# Mutational analysis of a minibinder against a pyridoxamine 5'-phosphate oxidase N-terminal domain-containing protein

The target was a pyridoxamine 5'-phosphate oxidase N-terminal domain-containing protein from Actinomycetota.

Target sequence: MTSAQAKNWEDVKSYSLDTDDELELLTAQIECTLIWSGKEGWPMGVIVNFIYRDGTFWLTASEERPRIASIRKDPRVSIAVTSKGSSVKERRSITYKCNATVHSDRETLDRILPEFASAMRPGEPEKAEAFRTMLDSPGRVILELNPVTRIGFDSAKMWKAAEGARPSDSPSAAH

Starting binder sequence: MSKKEYRREKRRLIIEYLMVEFGLPSDELLERLMKETEDLSDIEFVEKVIEELAKEKGGGSEEAEKLAEELLYEVFQSEFE

A model of the two together, with the target as the first chain:
């Protein structure tokens, strides 16, 4: 590989989302696209809620949803999160390839559902508790997504580069 | 649990949650809504419950539609696939 490829703007590594911006996005947003291998290998997707805690994505569903059976057969999934609709003003996105684990045990439900419900009803503890109770219906499962590959994108960095922006426009990746 | 019992339990939990969202907790209202929606499809069930709760709160048709959109999006996304 030669360095002649260094300025290919389709090589999005130059526009990668740094760790602080990633955490800001995943903390501010509660909605994602979950993508899995459906029947006959078709890529399927739904817009659902999630929470992100300590490097792990947590989602929930009723176990009778077709996606749960599919994920049990092939646990390779993707999760995509965008800044649109959140408090993050910059246009950002991140996609993870993940391995999914489906949990139905009481310990996982009791640990995750309260955090999930609180994230959906911030500052409203009575509504959050009611939401948690409603979620804890027969057949409730928790999806644990453990990331294995990360692709982050910050469109502000891309637009600045396209404008001929200053060489120092790339933010530090420092934590 | 039979399919009928499973469905009834889920519906009761949904109505109880929605009553908290509307600020209308009432055992009488819960039992009425359960009975009135017993034979409806799940989509019709959600729409009817939200409509009736909006009426009990004193909201109009436009307010009911707005609340239904917000609650369906936030609460029931995983129920539609």
């Amino acid at each position: 590989m030669t360095s002649a490829q260094a300025k290919n703007w389709e090589d999005v590594k130059s526009y990668s989302l740094d760790t602080d911006d990633e955490l800001e996005l995943l903390t501010a947003q509660i909605e994602c696209t979950l993508i899995w291998s459906g029947k006959e290998g078709w890529p399927m997707g739904v817009i659902v809620n999630f929470i992100y805690r300590d490097g792990t994505f947590w989602l929930t569903a009723s176990e009778e949803r077709p996606r749960i059976a599919s994920i049990r057969k092939d646990p390779r999934v993707s999760i995509a999160v965008t800044s649109k609709g959140s408090s993050v003003k910059e246009r950002r996105s991140i996609t993870y390839k993940c391995n999914a684990t489906v949990h139905s045990d009481r310990e996982t439900l009791d640990r995750i559902l309260p955090e999930f419900a609180s994230a959906m009803r911030p500052g409203e503890p009575e509504k959050a508790e009611a939401f948690r109770t409603m979620l804890d219906s027969p057949g409730r499962v928790i999806l644990e997504l453990n990331p294995v590959t990360r692709i982050g994108f910050d469109s502000a960095k891309m637009w600045k580069a396209a404008e001929g922006a200053r060489p120092s426009d790339s933010p530090s990746a420092a934590h | 649990m039979s399919k009928k019992e499973y469905r009834r339990e889920k519906r009761r939990l949904i109505i109880e949650y929605l009553m908290v969202e509307f600020g209308l907790p009432s055992d009488e209202l819960l039992e009425r809504l359960m009975k009135e929606t017993e034979d409806l499809s799940d989509i019709e069930f959600v729409e009817k419950v939200i409509e009736e709760l909006a009426k009990e709160k004193g909201g109009g048709s436009e307010e009911a539609e707005k609340l239904a959109e917000e609650l369906l999006y936030e609460v029931f996304q995983s129920e539609f696939e």

All structures and binding outcomes reported here came from computational prediction, and none was measured.

## Variant 1

With arginine in place of Tyr17 and alanine in place of Ser78, the binder scored far below the starting design. Tyr17, in its first helix, had rested against target Ala130, Phe131 and Met134 and hydrogen-bonded to target Arg121. Ser78, in its fourth helix, had only grazed target Arg65 and Arg67. The variant could not be placed reliably on the target. Putting a positive charge on a nonpolar patch beside an arginine was the likelier cause, although the mutations were not separated.

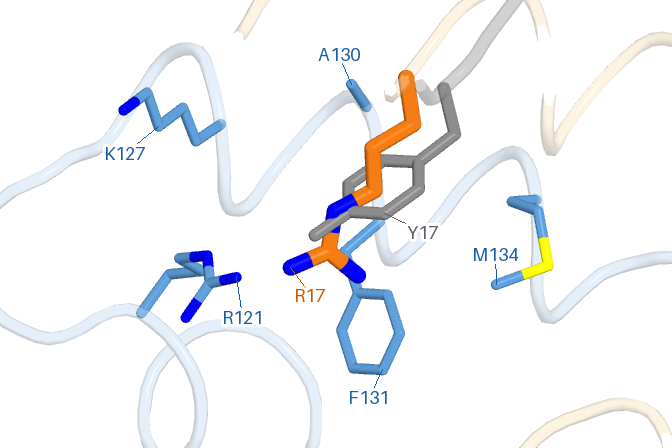
Arginine (orange) in place of Tyr17 (gray), overlaid on the starting pose, with target residues in blue, including Arg121, Phe131 and Met134. Each close-up shows one of several predicted models, with close polar atoms joined by dashes; the discussion ignores those that don't recur across predictions.

## Variant 2

Asparagine in place of Ser78, together with alanine in place of Glu81, was predicted to be helpful. Unlike the serine, Asn78 engaged the target closely, hydrogen-bonding to Asn49, touching Leu135 and making a backbone hydrogen bond with Arg140. The binder's terminal residue exchanged contact with target Pro66 for a backbone hydrogen bond with target Arg67. Binder Glu74, Gln77 and Glu79 also gained contacts, although Leu13 lost target Met134. The pair appeared to seat the fourth helix better, and this variant became the working design.

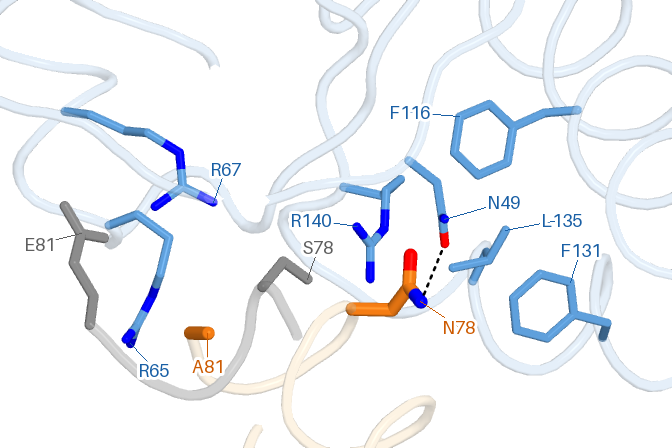
Asparagine in place of Ser78 and alanine in place of Glu81, with target Asn49, Arg67, Leu135 and Arg140.

## Variant 3

Isoleucine in place of Asn78 was predicted to be harmless but brought no gain, so asparagine stayed. The isoleucine leaned on target Phe131, giving up the contacts with target Asn49, Leu135 and Arg140. New nonpolar packing may have roughly offset the lost hydrogen bonds.

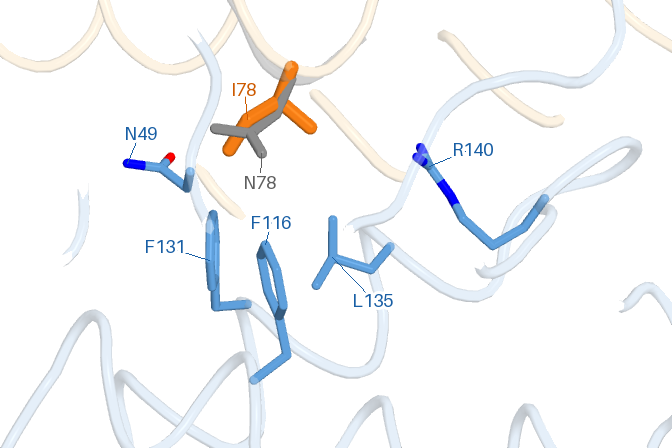
Isoleucine in place of Asn78, with target Asn49, Phe131, Leu135 and Arg140.

## Variant 4

Histidine in place of Leu13 was expected to give a weaker binder than the working design. This first-helix leucine had lain against target Ser137, whereas the histidine met target Met134. A rigid, more polar ring may have suited the edge of the nonpolar patch less well than leucine did.

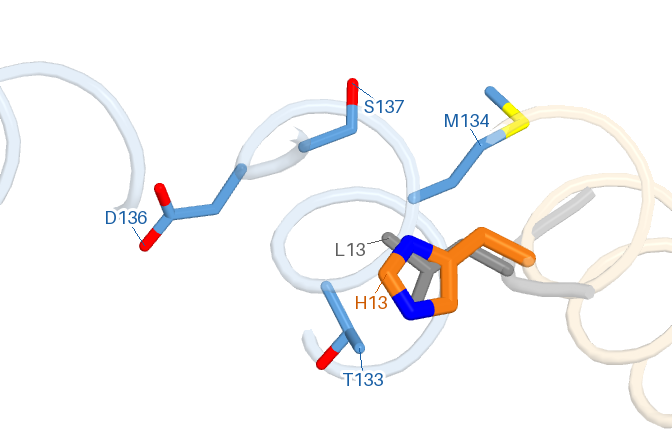
Histidine in place of Leu13, near target Thr133, Met134 and Ser137.

## Variant 5

A variant carrying glutamine in place of Leu13 and phenylalanine in place of Tyr73 scored below the working design. Gln13 only brushed target Thr133, Met134 and Ser137. Phe73 still touched target Glu31 but lacked the hydroxyl that had hydrogen-bonded to it. Binder Met1 and Glu9 also lost target Pro138, and binder Tyr6 stopped packing against target Glu64, suggesting that the binder's N-terminal end had loosened. Either mutation could have contributed.

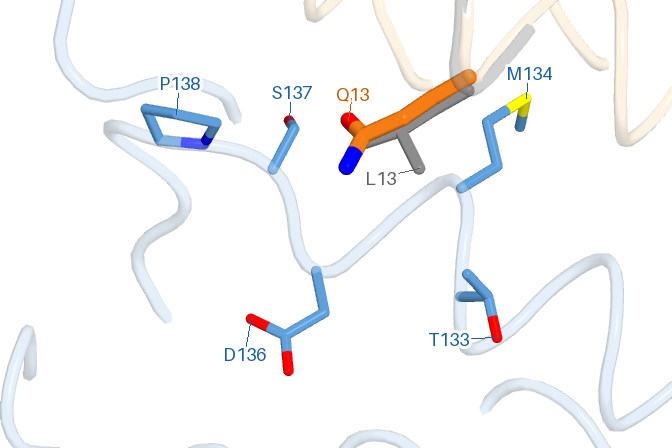
Glutamine in place of Leu13, with target Thr133, Met134, Ser137 and Pro138.

## Variant 6

Combining histidine in place of Leu13 with tryptophan in place of Glu21 was predicted to be harmful. His13 touched target Thr133 and Met134 as well as Ser137. Trp21 lay against target Arg121 and Lys127 but, being uncharged, could not reproduce the glutamate's salt bridges to them. Because the histidine had been unfavorable alone, the tryptophan's share remained unclear.

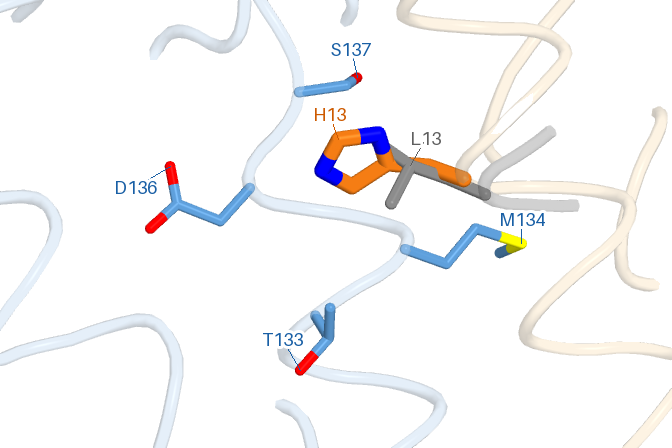
Histidine in place of Leu13, beside target Thr133, Met134, Asp136 and Ser137.

## Variant 7

Methionine in place of Val20 scored below the working design. The valine, in the first helix, had nestled against Glu126, Lys127 and Ala130 on a target helix. Methionine kept only the Ala130 contact, and neighboring binder Glu21 lost both its packing and its salt bridge with target Lys127. The longer, flexible side chain probably fitted this surface less snugly than the compact, branched one.

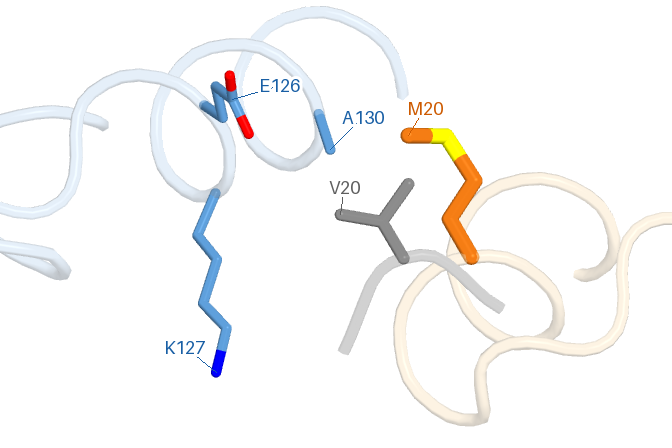
Methionine in place of Val20, with target Glu126, Lys127 and Ala130.

## Variant 8

With tyrosine in place of Glu21 and aspartate in place of Glu74, a weaker binder was expected. Both glutamates had formed salt bridges with target Arg121. Tyr21 hydrogen-bonded to that arginine and touched target Lys127, but offered neither a negative charge. Asp74 preserved its salt bridge, yet the shorter side chain no longer reached target Phe131. Reduced charge pairing, reduced packing or both could explain the result.

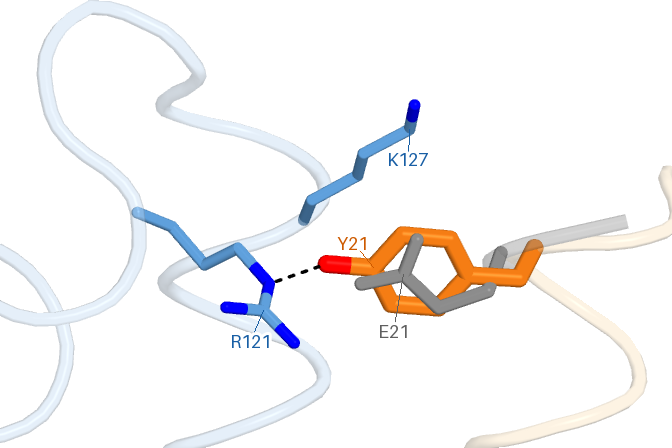
Tyrosine in place of Glu21, with target Arg121 and Lys127.

## Variant 9

Methionine in place of Tyr17, paired with tyrosine in place of Phe80, was predicted to be very harmful. No dependable bound arrangement emerged. Binder Phe80 had made a backbone hydrogen bond with target Arg65, which tyrosine could in principle also make. Suspicion therefore fell on removing the ring that had covered target Ala130, Phe131 and Met134, as in variant 1, although neither variant isolated that change.

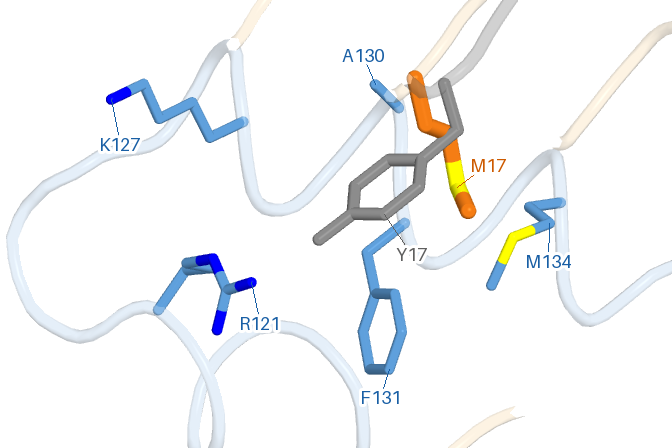
Methionine in place of Tyr17, overlaid on the working design's pose, with target Arg121, Ala130, Phe131 and Met134.

## Variant 10

Lysine in place of both Glu74 and Glu79 scored far below the working design. Glu74 had paired with target Arg121 and Glu79 with target Arg140, while they rested against target Phe131 and Met134, respectively. The variant's position on the target was too uncertain to assign new contacts. Reversing both charges plausibly turned attraction to these arginines into repulsion.

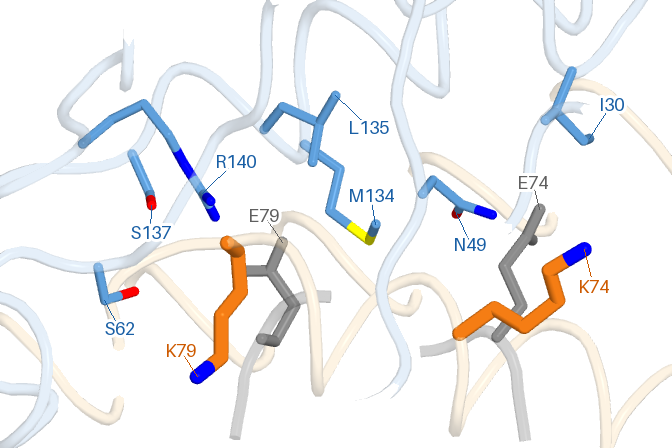
Lysines in place of Glu74 and Glu79, overlaid on the working design's pose, with target Asn49, Met134, Leu135 and Arg140.

## Variant 11

Isoleucine in place of Tyr6 and tryptophan in place of Glu79 were together expected to weaken binding. Tyr6 had hydrogen-bonded to target Glu64 and the backbone of target Pro138, whereas isoleucine merely packed against the proline. Trp79 touched target Met134 and Ser137 but forfeited the salt bridge to target Arg140. The added bulk apparently did not repay the polar contacts, though the cost could not be assigned to either site.

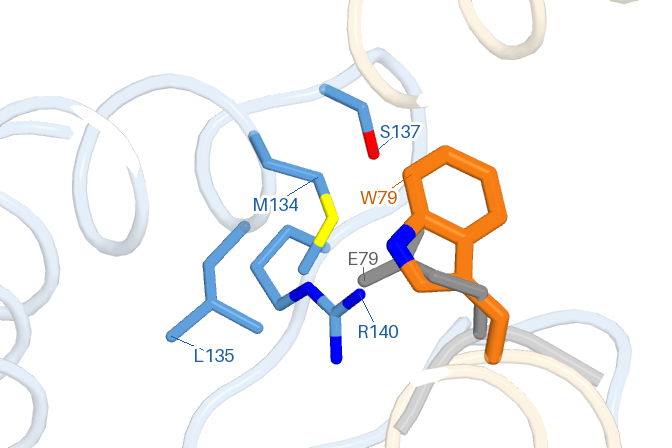
Tryptophan in place of Glu79, with target Met134, Ser137 and Arg140.

## Variant 12

Aspartate in place of Glu9, with alanine in place of Val20, was predicted to be harmful. Asp9 maintained the contact with target Pro138. Ala20, however, no longer reached target Glu126, Lys127 or Ala130 consistently, and binder Glu21 lost its salt bridges to target Arg121 and Lys127. Read alongside variant 7, this suggested that valine's size helped hold this stretch of helix against the target, although an effect of Asp9 was not excluded.

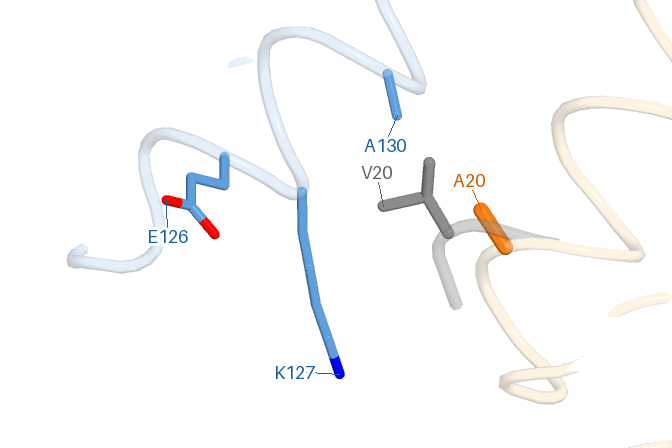
Alanine in place of Val20, with target Glu126, Lys127 and Ala130.

## Variant 13

The variant with asparagine in place of Glu21 and tyrosine in place of Val75 was expected to be a much weaker binder. Asn21 hydrogen-bonded to target Arg121 and touched target Lys127, but the salt bridges were gone. Val75 had skimmed target Met134, while Tyr75 found no lasting partner on the target. Elsewhere, binder Gln77 lost its hydrogen bond to target Ile47, and binder Lys10 came near the like-charged target Arg140. These scattered changes hinted at a shifted fit, perhaps to accommodate the bulky tyrosine.

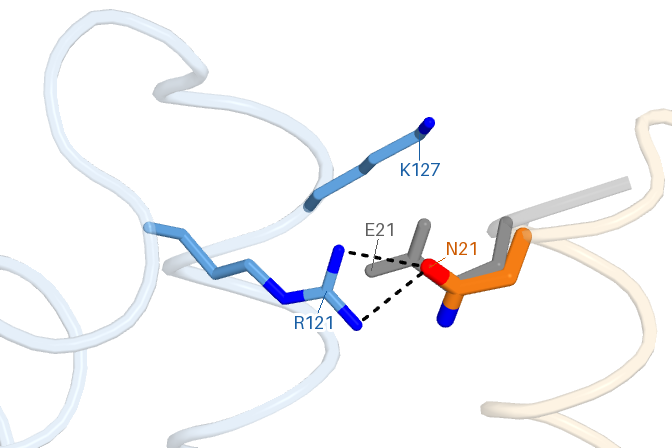
Asparagine in place of Glu21, with target Arg121 and Lys127.

## Variant 14

Phenylalanine in place of Tyr17 scored above the working design and was carried forward. The ring stayed on target Ala130, Phe131 and Met134, while the hydrogen bond to target Arg121 disappeared with the hydroxyl. This suggested that the ring was the valuable part, and that a hydroxyl here cost more to strip of water than its bond returned. Binder Glu21 also lost its salt bridge to target Lys127, and binder Lys10 its hydrogen bond to target Ser62, so neither seemed essential.

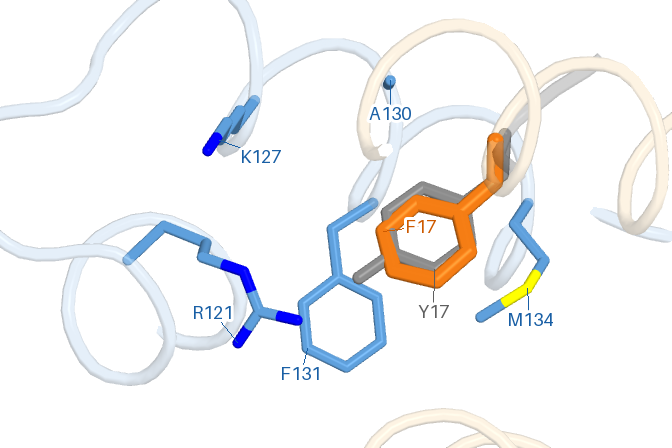
Phenylalanine in place of Tyr17, with target Arg121, Ala130, Phe131 and Met134.

## Variant 15

Methionine in place of Glu65, arginine in place of Gln77 and methionine in place of Glu79 were jointly predicted to be helpful. Met79 gave up the salt bridge to target Arg140 but lay against target Leu135 as well as Met134, a plausible match for a flexible, nonpolar chain. Arg77 traded a hydrogen bond to the backbone of target Ile47 for packing against target Val48. Binder position 65 had no persistent target contact before or after. All three mutations entered the working design, with their individual contributions unresolved.

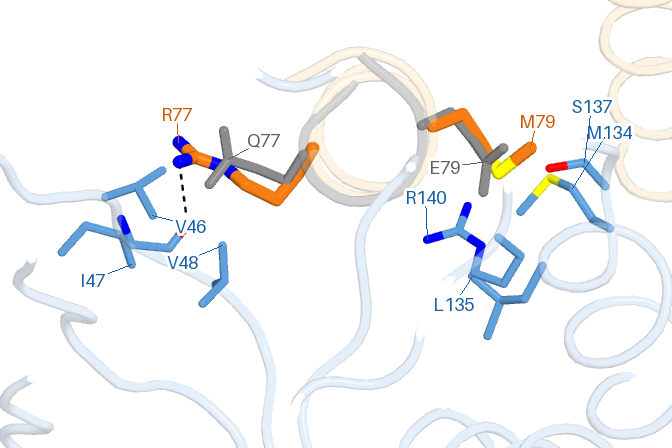
Methionine in place of Glu79 and arginine in place of Gln77, with target Ile47, Val48, Met134, Leu135 and Arg140.

## Variant 16

Phenylalanine in place of Leu72 scored about level with the working design and was not retained. Neither side chain engaged the target consistently from this fourth-helix position, so the larger ring presumably had little to add to the interface.

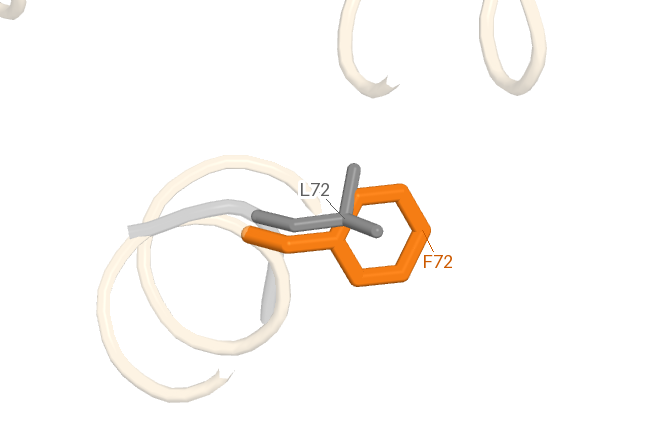
Phenylalanine in place of Leu72, with no target residue near enough to be shown.

## Variant 17

Tyrosine in place of both Asn78 and Met79 was predicted to be strongly harmful. Tyr78 kept a hydrogen bond to target Asn49 and reached beyond target Phe131 and Leu135 to Thr60 and Phe116, but lost the backbone hydrogen bond with target Arg140. Tyr79 made a backbone hydrogen bond with target Arg65 while abandoning the methionine's packing against target Met134 and Leu135. Adjacent large rings may have crowded this end of the helix despite the broader contact at position 78.

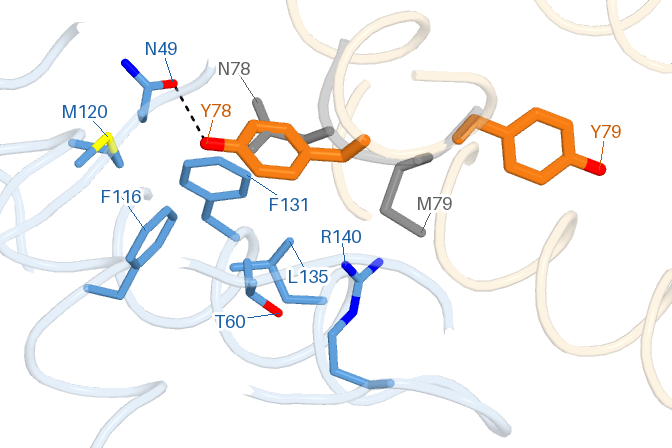
Tyrosines in place of Asn78 and Met79, with target Asn49, Thr60, Phe116, Phe131, Leu135 and Arg140.

## Variant 18

With arginine in place of Tyr6 and alanine in place of Glu16, the variant was expected to be a stronger binder, and both mutations were kept. By this stage Tyr6 only packed against target Pro138, and arginine did the same. Binder position 16 had no stable target contact in either form. Binder Met1 regained its contact with target Pro138, but otherwise the contacts did not explain the gain.

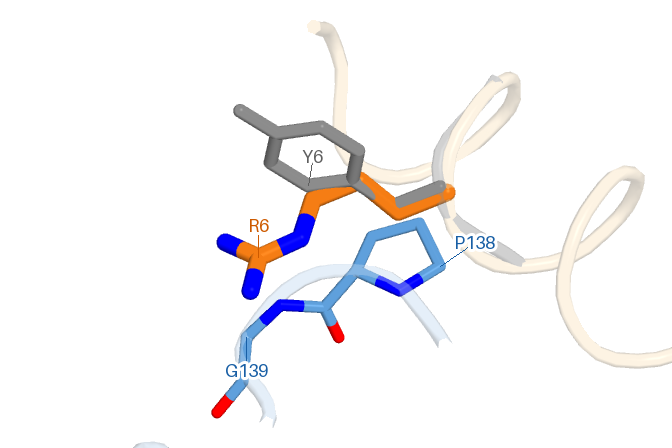
Arginine in place of Tyr6, with target Pro138 and Gly139.

## Final design and the target's preferences

Variant 18 was the best design overall and scored far above the starting binder. It carried the new residues Arg6, Ala16, Phe17, Met65, Arg77, Asn78, Met79 and Ala81.

Final binder sequence: MSKKERRREKRRLIIAFLMVEFGLPSDELLERLMKETEDLSDIEFVEKVIEELAKEKGGGSEEAMKLAEELLYEVFRNMFA

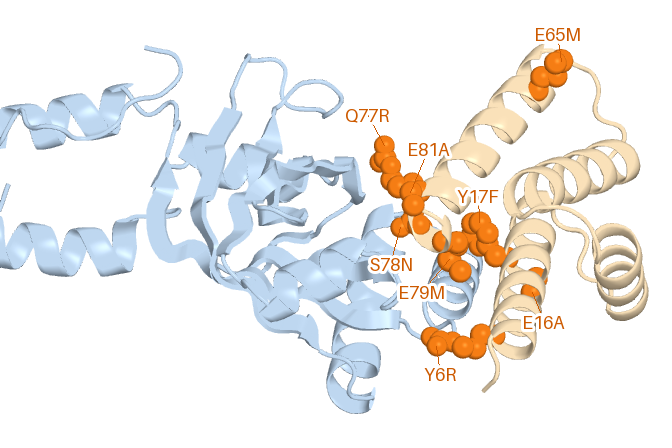
The final complex, with the target in pale blue, the binder in pale orange and side chains that differ from the start as orange spheres.

The predictions favored a binder whose first and fourth helices covered the target's nonpolar Ala130, Phe131, Met134 and Leu135. On the first helix, this meant an aromatic ring at position 17, with phenylalanine preferred to tyrosine, flanked by leucine at 13 and a compact valine at 20. On the fourth, it meant a medium-sized residue at 78, either asparagine or isoleucine, and a flexible methionine at 79, although the latter was tested only in combination.

Around this center, the favored design matched the target's charges: binder Glu21 and Glu74 paired with target Arg121, binder Lys10 with target Glu64, and binder Arg77 with target Glu31. Binder Met1, Arg6 and Glu9 rested against target Pro138, while the binder's last two residues made backbone hydrogen bonds with target Arg65 and Arg67.

Single mutations argued against histidine at binder position 13 and methionine at 20. Combined mutations argued, less conclusively, against losing the ring at 17, shrinking 20, neutralizing 21, placing positive charges at 74 and 79, or introducing bulky aromatics at 75, 78 and 79. Overall, the predictions favored closely fitted nonpolar side chains bordered by complementary charges over simply adding bulk.